# Design review: a minibinder against a Streptomyces DUF2690 protein

The starting design was a 79-residue minibinder that laid its first strand and first helix against a DUF2690 domain-containing protein from an unclassified Streptomyces.

Target sequence: MPAPGRRPHARPYAPLLASLTLLATLGALSVPSAGAAEAQSCRAETCNGLDPLTTHCDIAARTVKFAPLPGGGRLELRWSNMCQANWARVSGVYPGTPIMVENTVNDWQGATAGSSTYSHTPMVDGTHSSRAGADFGRDGVYWTLWA

Starting design: KKITIIIISDGDISRSELYRIFNFLKKVFKKNKGDDVEIILEGNFSKEIKEEFVKFFKKMAKKYKLKFERKGNRIILYK

Here is the predicted structure of the unmutated complex.
Amino acid sequence: MPAPGRRPHARPYAPLLASLTLLATLGALSVPSAGAAEAQSCRAETCNGLDPLTTHCDIAARTVKFAPLPGGGRLELRWSNMCQANWARVSGVYPGTPIMVENTVNDWQGATAGSSTYSHTPMVDGTHSSRAGADFGRDGVYWTLWA
Amino acid sequence: KKITIIIISDGDISRSELYRIFNFLKKVFKKNKGDDVEIILEGNFSKEIKEEFVKFFKKMAKKYKLKFERKGNRIILYK
Repeated sequence: MPAPGRRPHARPYAPLLASLTLLATLGALSVPSAGAAEAQSCRAETCNGLDPLTTHCDIAARTVKFAPLPGGGRLELRWSNMCQANWARVSGVYPGTPIMVENTVNDWQGATAGSSTYSHTPMVDGTHSSRAGADFGRDGVYWTLWA
Repeated sequence: KKITIIIISDGDISRSELYRIFNFLKKVFKKNKGDDVEIILEGNFSKEIKEEFVKFFKKMAKKYKLKFERKGNRIILYK
């Protein structure tokens, strides 16, 4: 994953610092709850089309479905409990490989794979079943199971 | 509903890669007929490749009766 402005080390620090602040100060209990809600950039349908990294929805996200891809690549359906959102992530594919995420209410987002190890789509509302996909043209479209 | 498609390249796109992306995008527009679409071109695309994308999306806008707008590396199709 890219580390824009040193974010990989910030992901564990930001949530941990907020948690430690809540434990360390009694006065912060009335304020940090509102701040924690404001740290979440979107939820469910308001995440449609937003980037999971800049919204911080990727923090503590997990892979709920995956599928192997031709050439040894891996396609993942990512889930954020905090944001109630899903997106596709892929690794080990050629640059330019199209990837997508869709849910059962016709939300859809897409991207092409970059030259990095990981590429991902914008998010869809995760309160509906969704799946991730990768399009290999004549070799077919590969999907995760729905989740 | 709004669809965002991010097309990423560290360098210029070959013609074969370009047509693969166009075939994929045709599937997207067919499946999501009439939705607003924002396309973001991320990377160092040549002027020639950017113009190919503009031509392609102008054709899609006409076919699906969408308005076309371009702001730098963003292409927006909307009703």

The binder's strand ran alongside the target's strand from Gln109 to Thr112, joined to it by backbone hydrogen bonds. Binder residues Ile3, Ile5, Phe24 and Val28 gathered around target Trp108, while binder Lys1 and Lys27 formed salt bridges with target Asp107 and Asp135, respectively. All structures and binding effects here were computed and would need confirming by experiment.

## Step 1: D10L

D10L replaced a binder loop aspartate that hydrogen-bonded to target Ser115. The variant's affinity was estimated to be close to that of the starting design, which was retained. Leucine rested against target Pro95 and Gly96 in a shifted pose, and the binder lost its backbone bonds to target Gln109. These gains and losses may have cancelled.

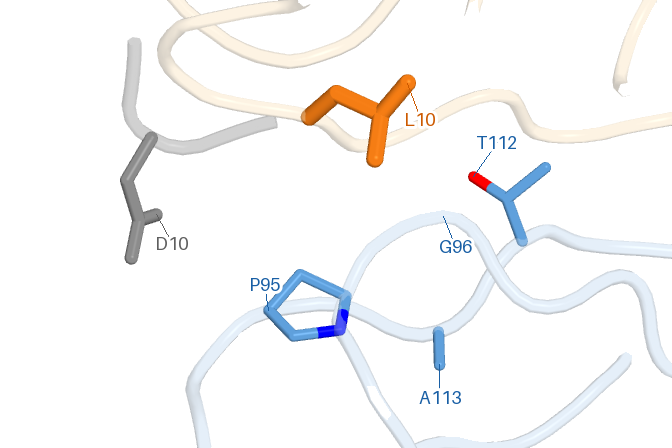
D10L near target Pro95 and Gly96, with the old binder laid onto the new pose, the old side chain gray, the new one orange and target residues blue. The close-ups each come from a single predicted structure, whose polar contacts are dashed; the text goes by what most predictions agree on, which may be fewer bonds.

## Step 2: K2H and T4S

Binder strand residues Lys2 and Thr4 both made backbone bonds to target Gln109, and Thr4 also touched target Pro122. Grafting K2H and T4S onto the starting design loosened its predicted grip, and both were dropped. The variant could not be placed reliably, so neither substitution could be singled out.

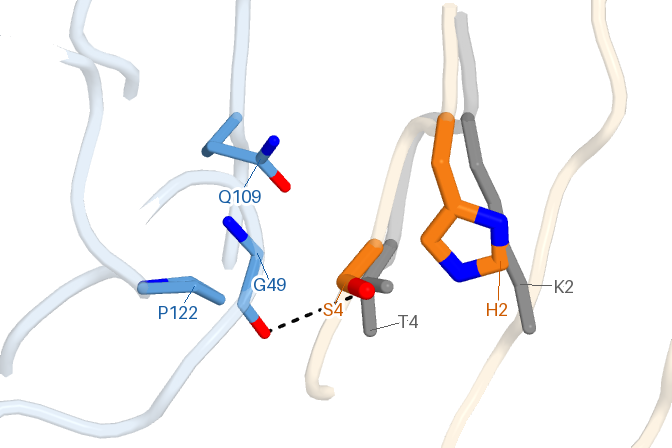
K2H and T4S beside target Gly49, Gln109 and Pro122.

## Step 3: K1Q

K1Q changed the binder's terminal lysine, which paired with target Asp107 and bonded to the backbone of target Val105. Predicted affinity decreased relative to the starting design, so lysine stayed. The new pose was uncertain, but losing the positive side chain beside an aspartate was a plausible cause.

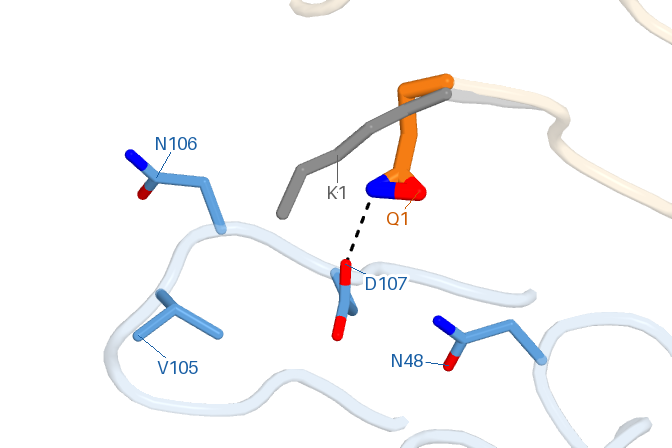
K1Q beside target Val105, Asn106 and Asp107.

## Step 4: T4F

T4F put an aromatic ring on the binder strand where threonine had met target Gln109 and Pro122. Computed affinity stood below that of the starting design, and threonine was kept. No dependable pose emerged, leaving crowding by the larger side chain as only a possibility.

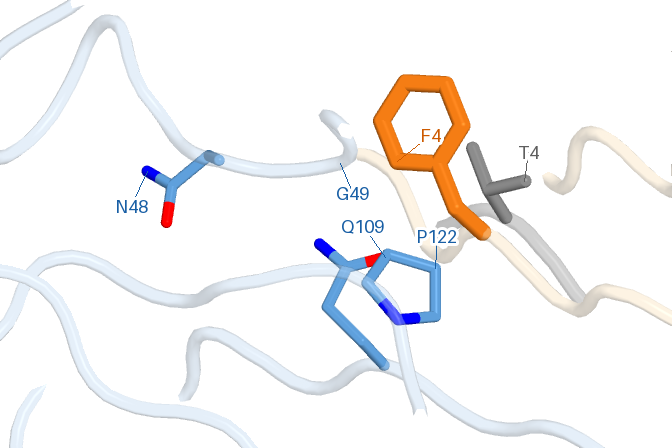
T4F among target Asn48, Gly49, Gln109 and Pro122.

## Step 5: I5P

I5P replaced a binder isoleucine that leaned on target Trp108. Its effect was to reduce predicted binding sharply, and it was discarded. Although the variant's placement was unresolved, proline lacks a backbone amide hydrogen and probably disrupted the middle of the pairing strand.

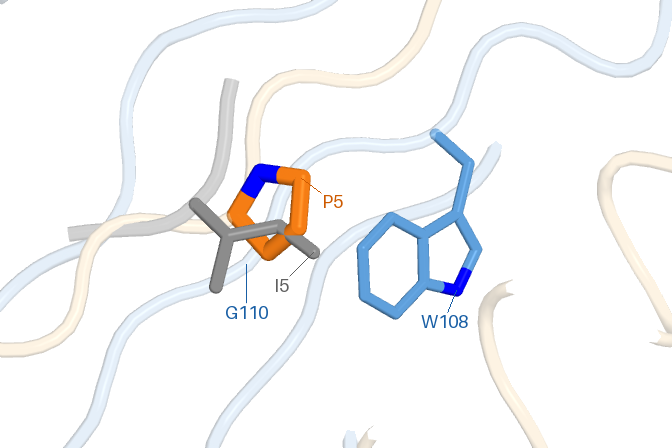
I5P near target Trp108 and Gly110, with the variant laid onto the earlier design's pose.

## Step 6: I6V and Y19E

Binder Ile6 paired its backbone with target Gly110 and Thr112 and touched target Pro122, whereas Tyr19 on the binder helix had no lasting contact. With I6V and Y19E present, the modelled hold tightened greatly, making this the best design so far.

Valine preserved those contacts and added target Ala111, and binder Ile5 reached target Gly110, though binder Lys31 lost a salt bridge to target Glu102. A smaller, still beta-branched side chain may have let the strands settle together. Binder Glu19 made no steady contact, but its contribution could not be separated.

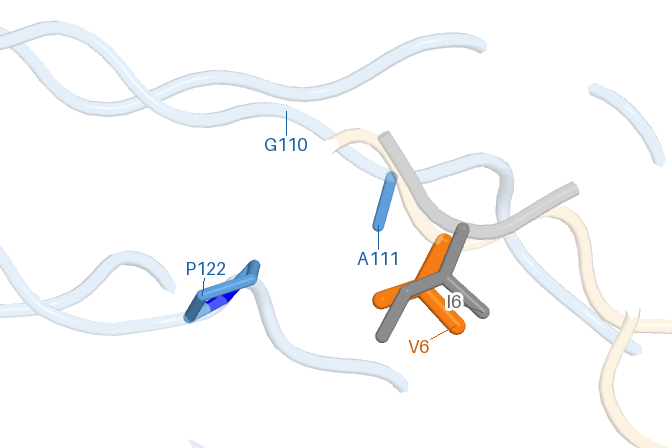
I6V beside target Gly110, Ala111 and Pro122.

## Step 7: V6L

V6L lengthened the binder valine lying against target Ala111 and Pro122. The variant's affinity was estimated to be far lower than that of the best design so far, and valine remained. No trustworthy pose was found. Leucine branches farther from the backbone than valine or isoleucine and favors strands less, which may have suited this position poorly.

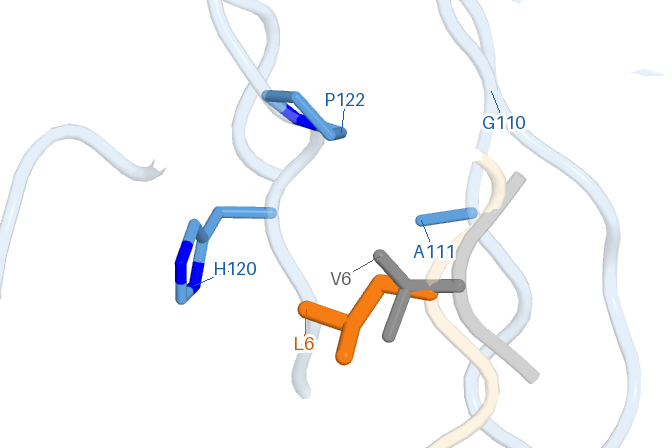
V6L among target Gly110, Ala111, His120 and Pro122.

## Step 8: K31R

Lys31, on the binder helix, by now had no steady partner on the target. Introducing K31R into the best design so far improved its predicted grip, and the substitution was carried forward. Arginine found no steady partner either, so the contacts did not explain the gain.

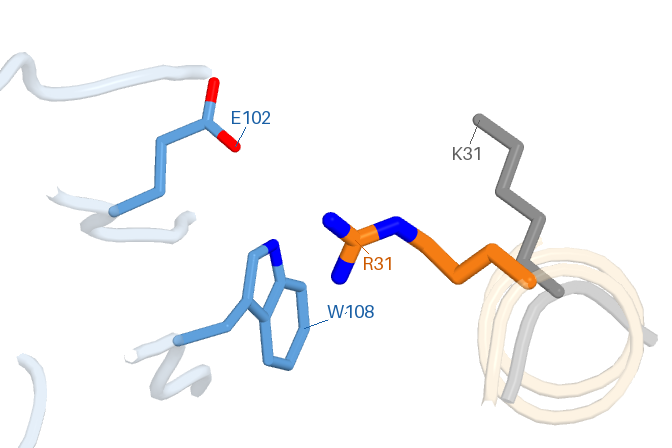
K31R near target Glu102 and Trp108.

## Step 9: K1N and I5L

Binder Lys1 engaged target Val105 and Asp107, and binder Ile5 lay against target Trp108 and Gly110. Following K1N and I5L, computed affinity fell steeply from the best design so far, and neither was kept.

Leucine touched the same residues, but asparagine bonded only to the backbone of target Asn106. The pose shifted, separating binder Asp10 from target Ser115. Loss of the salt bridge fitted the K1Q result, although leucine may have added to the cost.

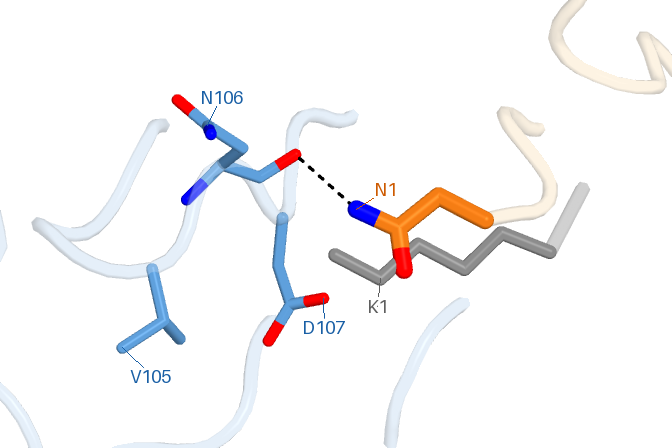
K1N beside target Val105, Asn106 and Asp107.

## Step 10: K27R and R31D

On the binder helix, Lys27 paired with target Asp135, while Arg31 had no regular contact. Predicted affinity after K27R and R31D stood about level with that of the best design so far, which was retained. Binder Arg27 kept the salt bridge and Asp31 remained unengaged, suggesting that either positive side chain could serve at position 27.

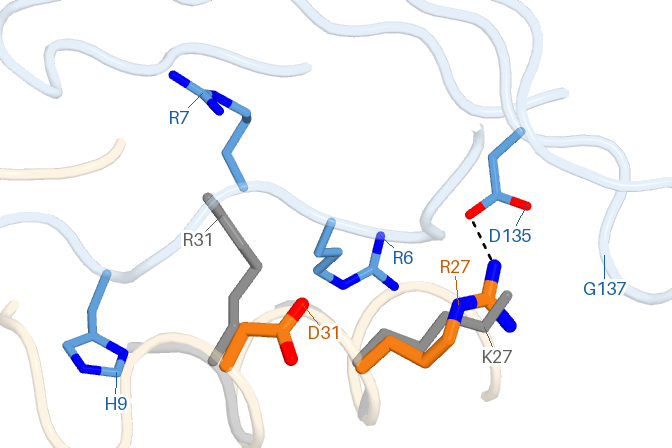
K27R and R31D with target Arg6, Arg7, His9, Asp135 and Gly137, the old binder laid onto the new pose.

## Step 11: I8H and E17Q

Binder strand residue Ile8 made a backbone bond to target Thr112 and touched target Gly114. Binder helix residue Glu17 rested on target Pro95 and Gly96. Together, I8H and E17Q boosted predicted binding, and both were adopted.

Histidine kept the existing bond and added one to the backbone of target Thr112. Glutamine bonded to the backbone of target Pro95, which binder Arg20 released as it settled against target Thr97. Either new hydrogen bond could have helped.

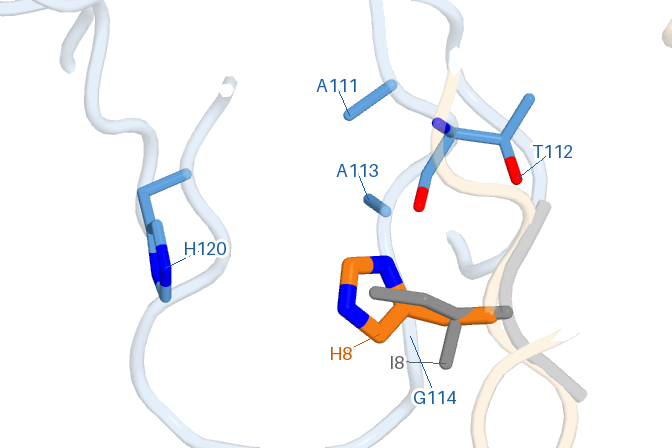
I8H beside target Thr112, Gly114 and His120.

## Step 12: V6L and H8Y

Binder Val6 paired with the target strand and touched target Pro122, while binder His8 bonded to target Thr112. With V6L and H8Y in place, the modelled hold was much looser than in the best design so far, and the pair was rejected.

Tyrosine made backbone bonds with target Thr112 and Gly114 and reached target Ser116. Leucine stayed paired but exchanged target Pro122 for Ala111. Given step 7, leucine was the likelier cause, leaving tyrosine's effect unknown.

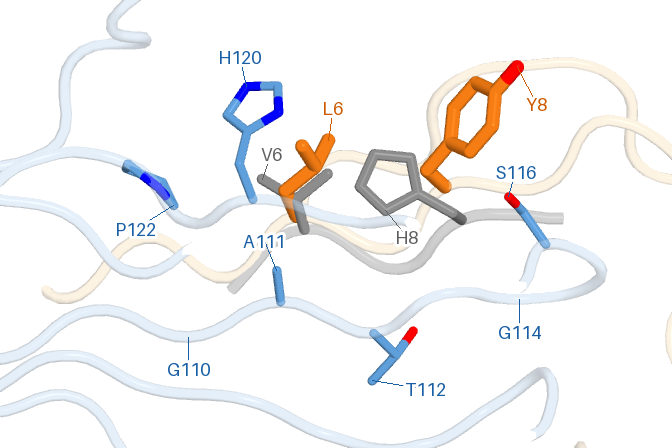
V6L and H8Y along target Ala111, Thr112, Gly114, Ser116 and Pro122.

## Step 13: R20N and R31Q

R20N and R31Q replaced binder helix arginines, the first bonded to target Thr97 and the second just grazing target Trp108. The variant's affinity was estimated to be near that of the best design so far, which stayed unchanged. Neither new residue held a contact, suggesting that the old contacts had contributed little.

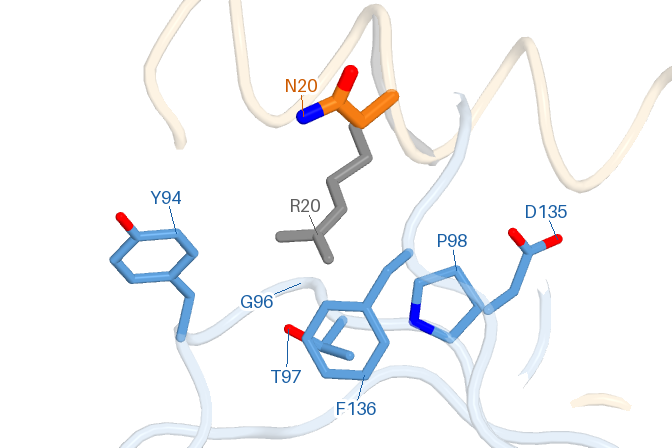
R20N near target Gly96, Thr97 and Pro98.

## Step 14: I5W and R20K

Binder Ile5 sat against target Trp108 and Gly110, and binder Arg20 against target Thr97. Adding I5W and R20K to the best design so far greatly weakened its predicted grip, so both were dropped.

Tryptophan spread across target Met100 and Trp108 through Ala111, while lysine had no lasting contact. Binder His8 lost its bonds to target Thr112, and binder Phe24 left target Trp108. Since losing the arginine had been tolerated in step 13, the bulky indole probably did the damage by displacing its neighbors.

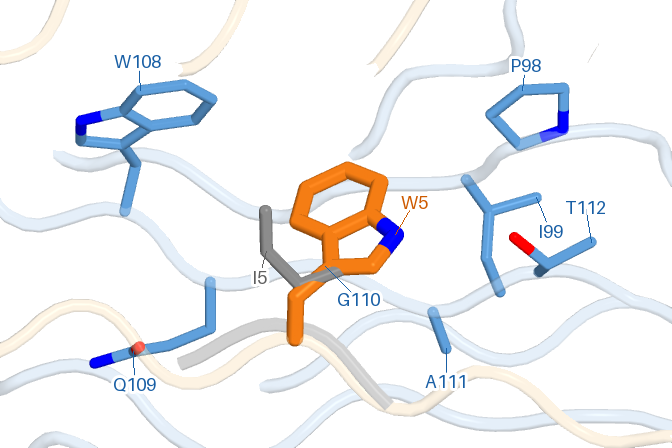
I5W among target Pro98, Trp108, Gly110 and Thr112.

## Step 15: Q17L and R31F

On the binder helix, Gln17 bonded to the backbone of target Pro95, and Arg31 brushed target Trp108. Following Q17L and R31F, computed affinity decreased greatly against the best design so far, and neither was retained.

Leucine touched target Gly96, binder Ile21 lost that contact, and phenylalanine found no stable partner. Leucine's inability to form the side-chain hydrogen bond may have mattered, as may an uncovered hydrophobic ring.

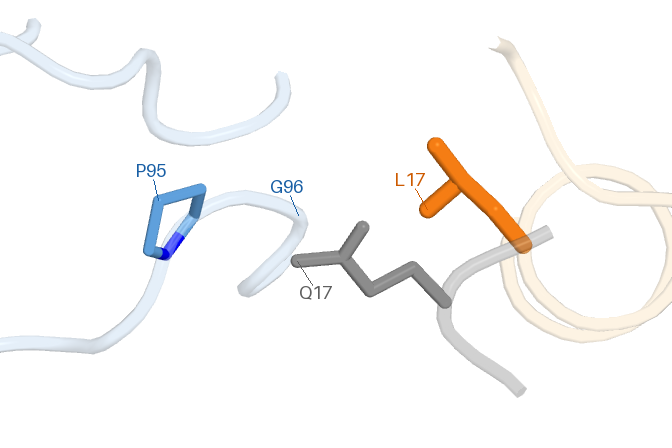
Q17L beside target Pro95 and Gly96.

## Step 16: F24L and R31L

Binder helix residue Phe24 lay against target Pro98, Trp108 and Asp135, with binder Arg31 at the fringe of that tryptophan. Predicted affinity after F24L and R31L stood far below that of the best design so far, and the pair was set aside.

Binder Leu24 touched target Met100 and Trp108 but missed Pro98, and binder Leu31 only skimmed target Asn106. Hydrogen bonds to target Thr97 and the Thr112 backbone were also lost. Leucine perhaps covered this patch less well than a flat ring, though neither substitution was tested alone.

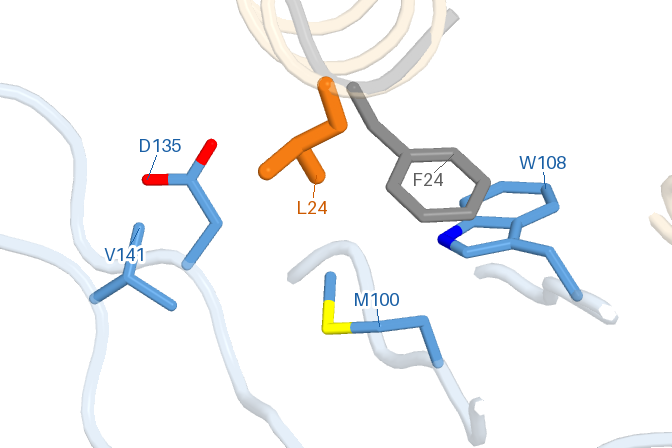
F24L near target Met100, Trp108 and Asp135, with the old binder laid onto the new pose.

## Step 17: H8P

H8P replaced the binder strand histidine that hydrogen-bonded to target Thr112. It strengthened predicted binding over the best design so far and was kept.

Proline gave up those bonds and nestled against target Thr112 and Gly114. Binder Arg20 moved from target Thr97 to Pro95 and Gly96, and binder Phe24 exchanged target Asp135 for Thr112. Unlike position 5, position 8 lay at the end of the paired stretch, where a rigid ring could plausibly fit without breaking the central pairing.

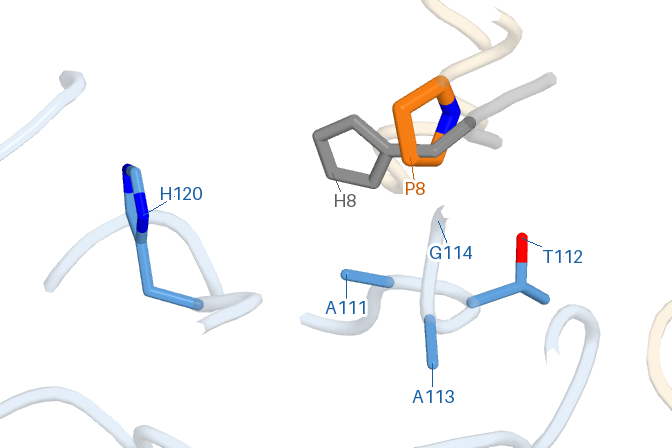
H8P beside target Thr112, Ala113 and Gly114.

## The resulting design: I6V, I8P, E17Q, Y19E and K31R

The overall best design came from step 17, with a confidently modelled interface and predicted binding far better than at the start.

Final sequence: KKITIVIPSDGDISRSQLERIFNFLKKVFKRNKGDDVEIILEGNFSKEIKEEFVKFFKKMAKKYKLKFERKGNRIILYK

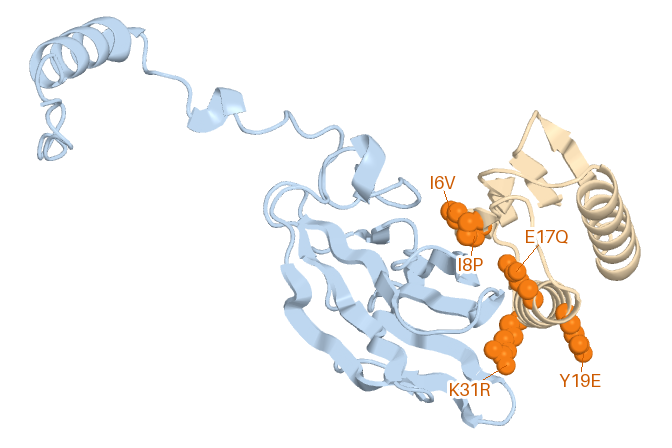
The whole final complex, with the target pale blue, the binder pale orange and side chains that differ from the start as orange spheres.

## What this target wants from a binder

The predictions favored a binder strand paired through positions 4 to 6 with target Gln109 to Thr112. Beta-branched side chains suited it, with binder Ile3 and Ile5 against target Trp108, and binder Thr4 and Val6 toward target Pro122. Proline fitted the end of that stretch at position 8.

On the binder helix, they favored aromatic Phe24 over target Pro98, Met100 and Trp108, hydrophobic Ile21 beside target Gly96 and Thr112, and polar Gln17 near target Pro95, although none was tested in isolation. Positive side chains at binder positions 1 and 27 matched target Asp107 and Asp135. Binder Arg20 appeared dispensable, and Arg31 helped without a clear structural reason.

The clearest things to avoid in the binder were proline at position 5 and leucine at 6, followed by a neutral side chain at 1 and phenylalanine at 4. On the weaker evidence of paired substitutions, the predictions also disfavored leucine or tryptophan at 5, leucine at 17 or 24, and hydrophobic residues at 31.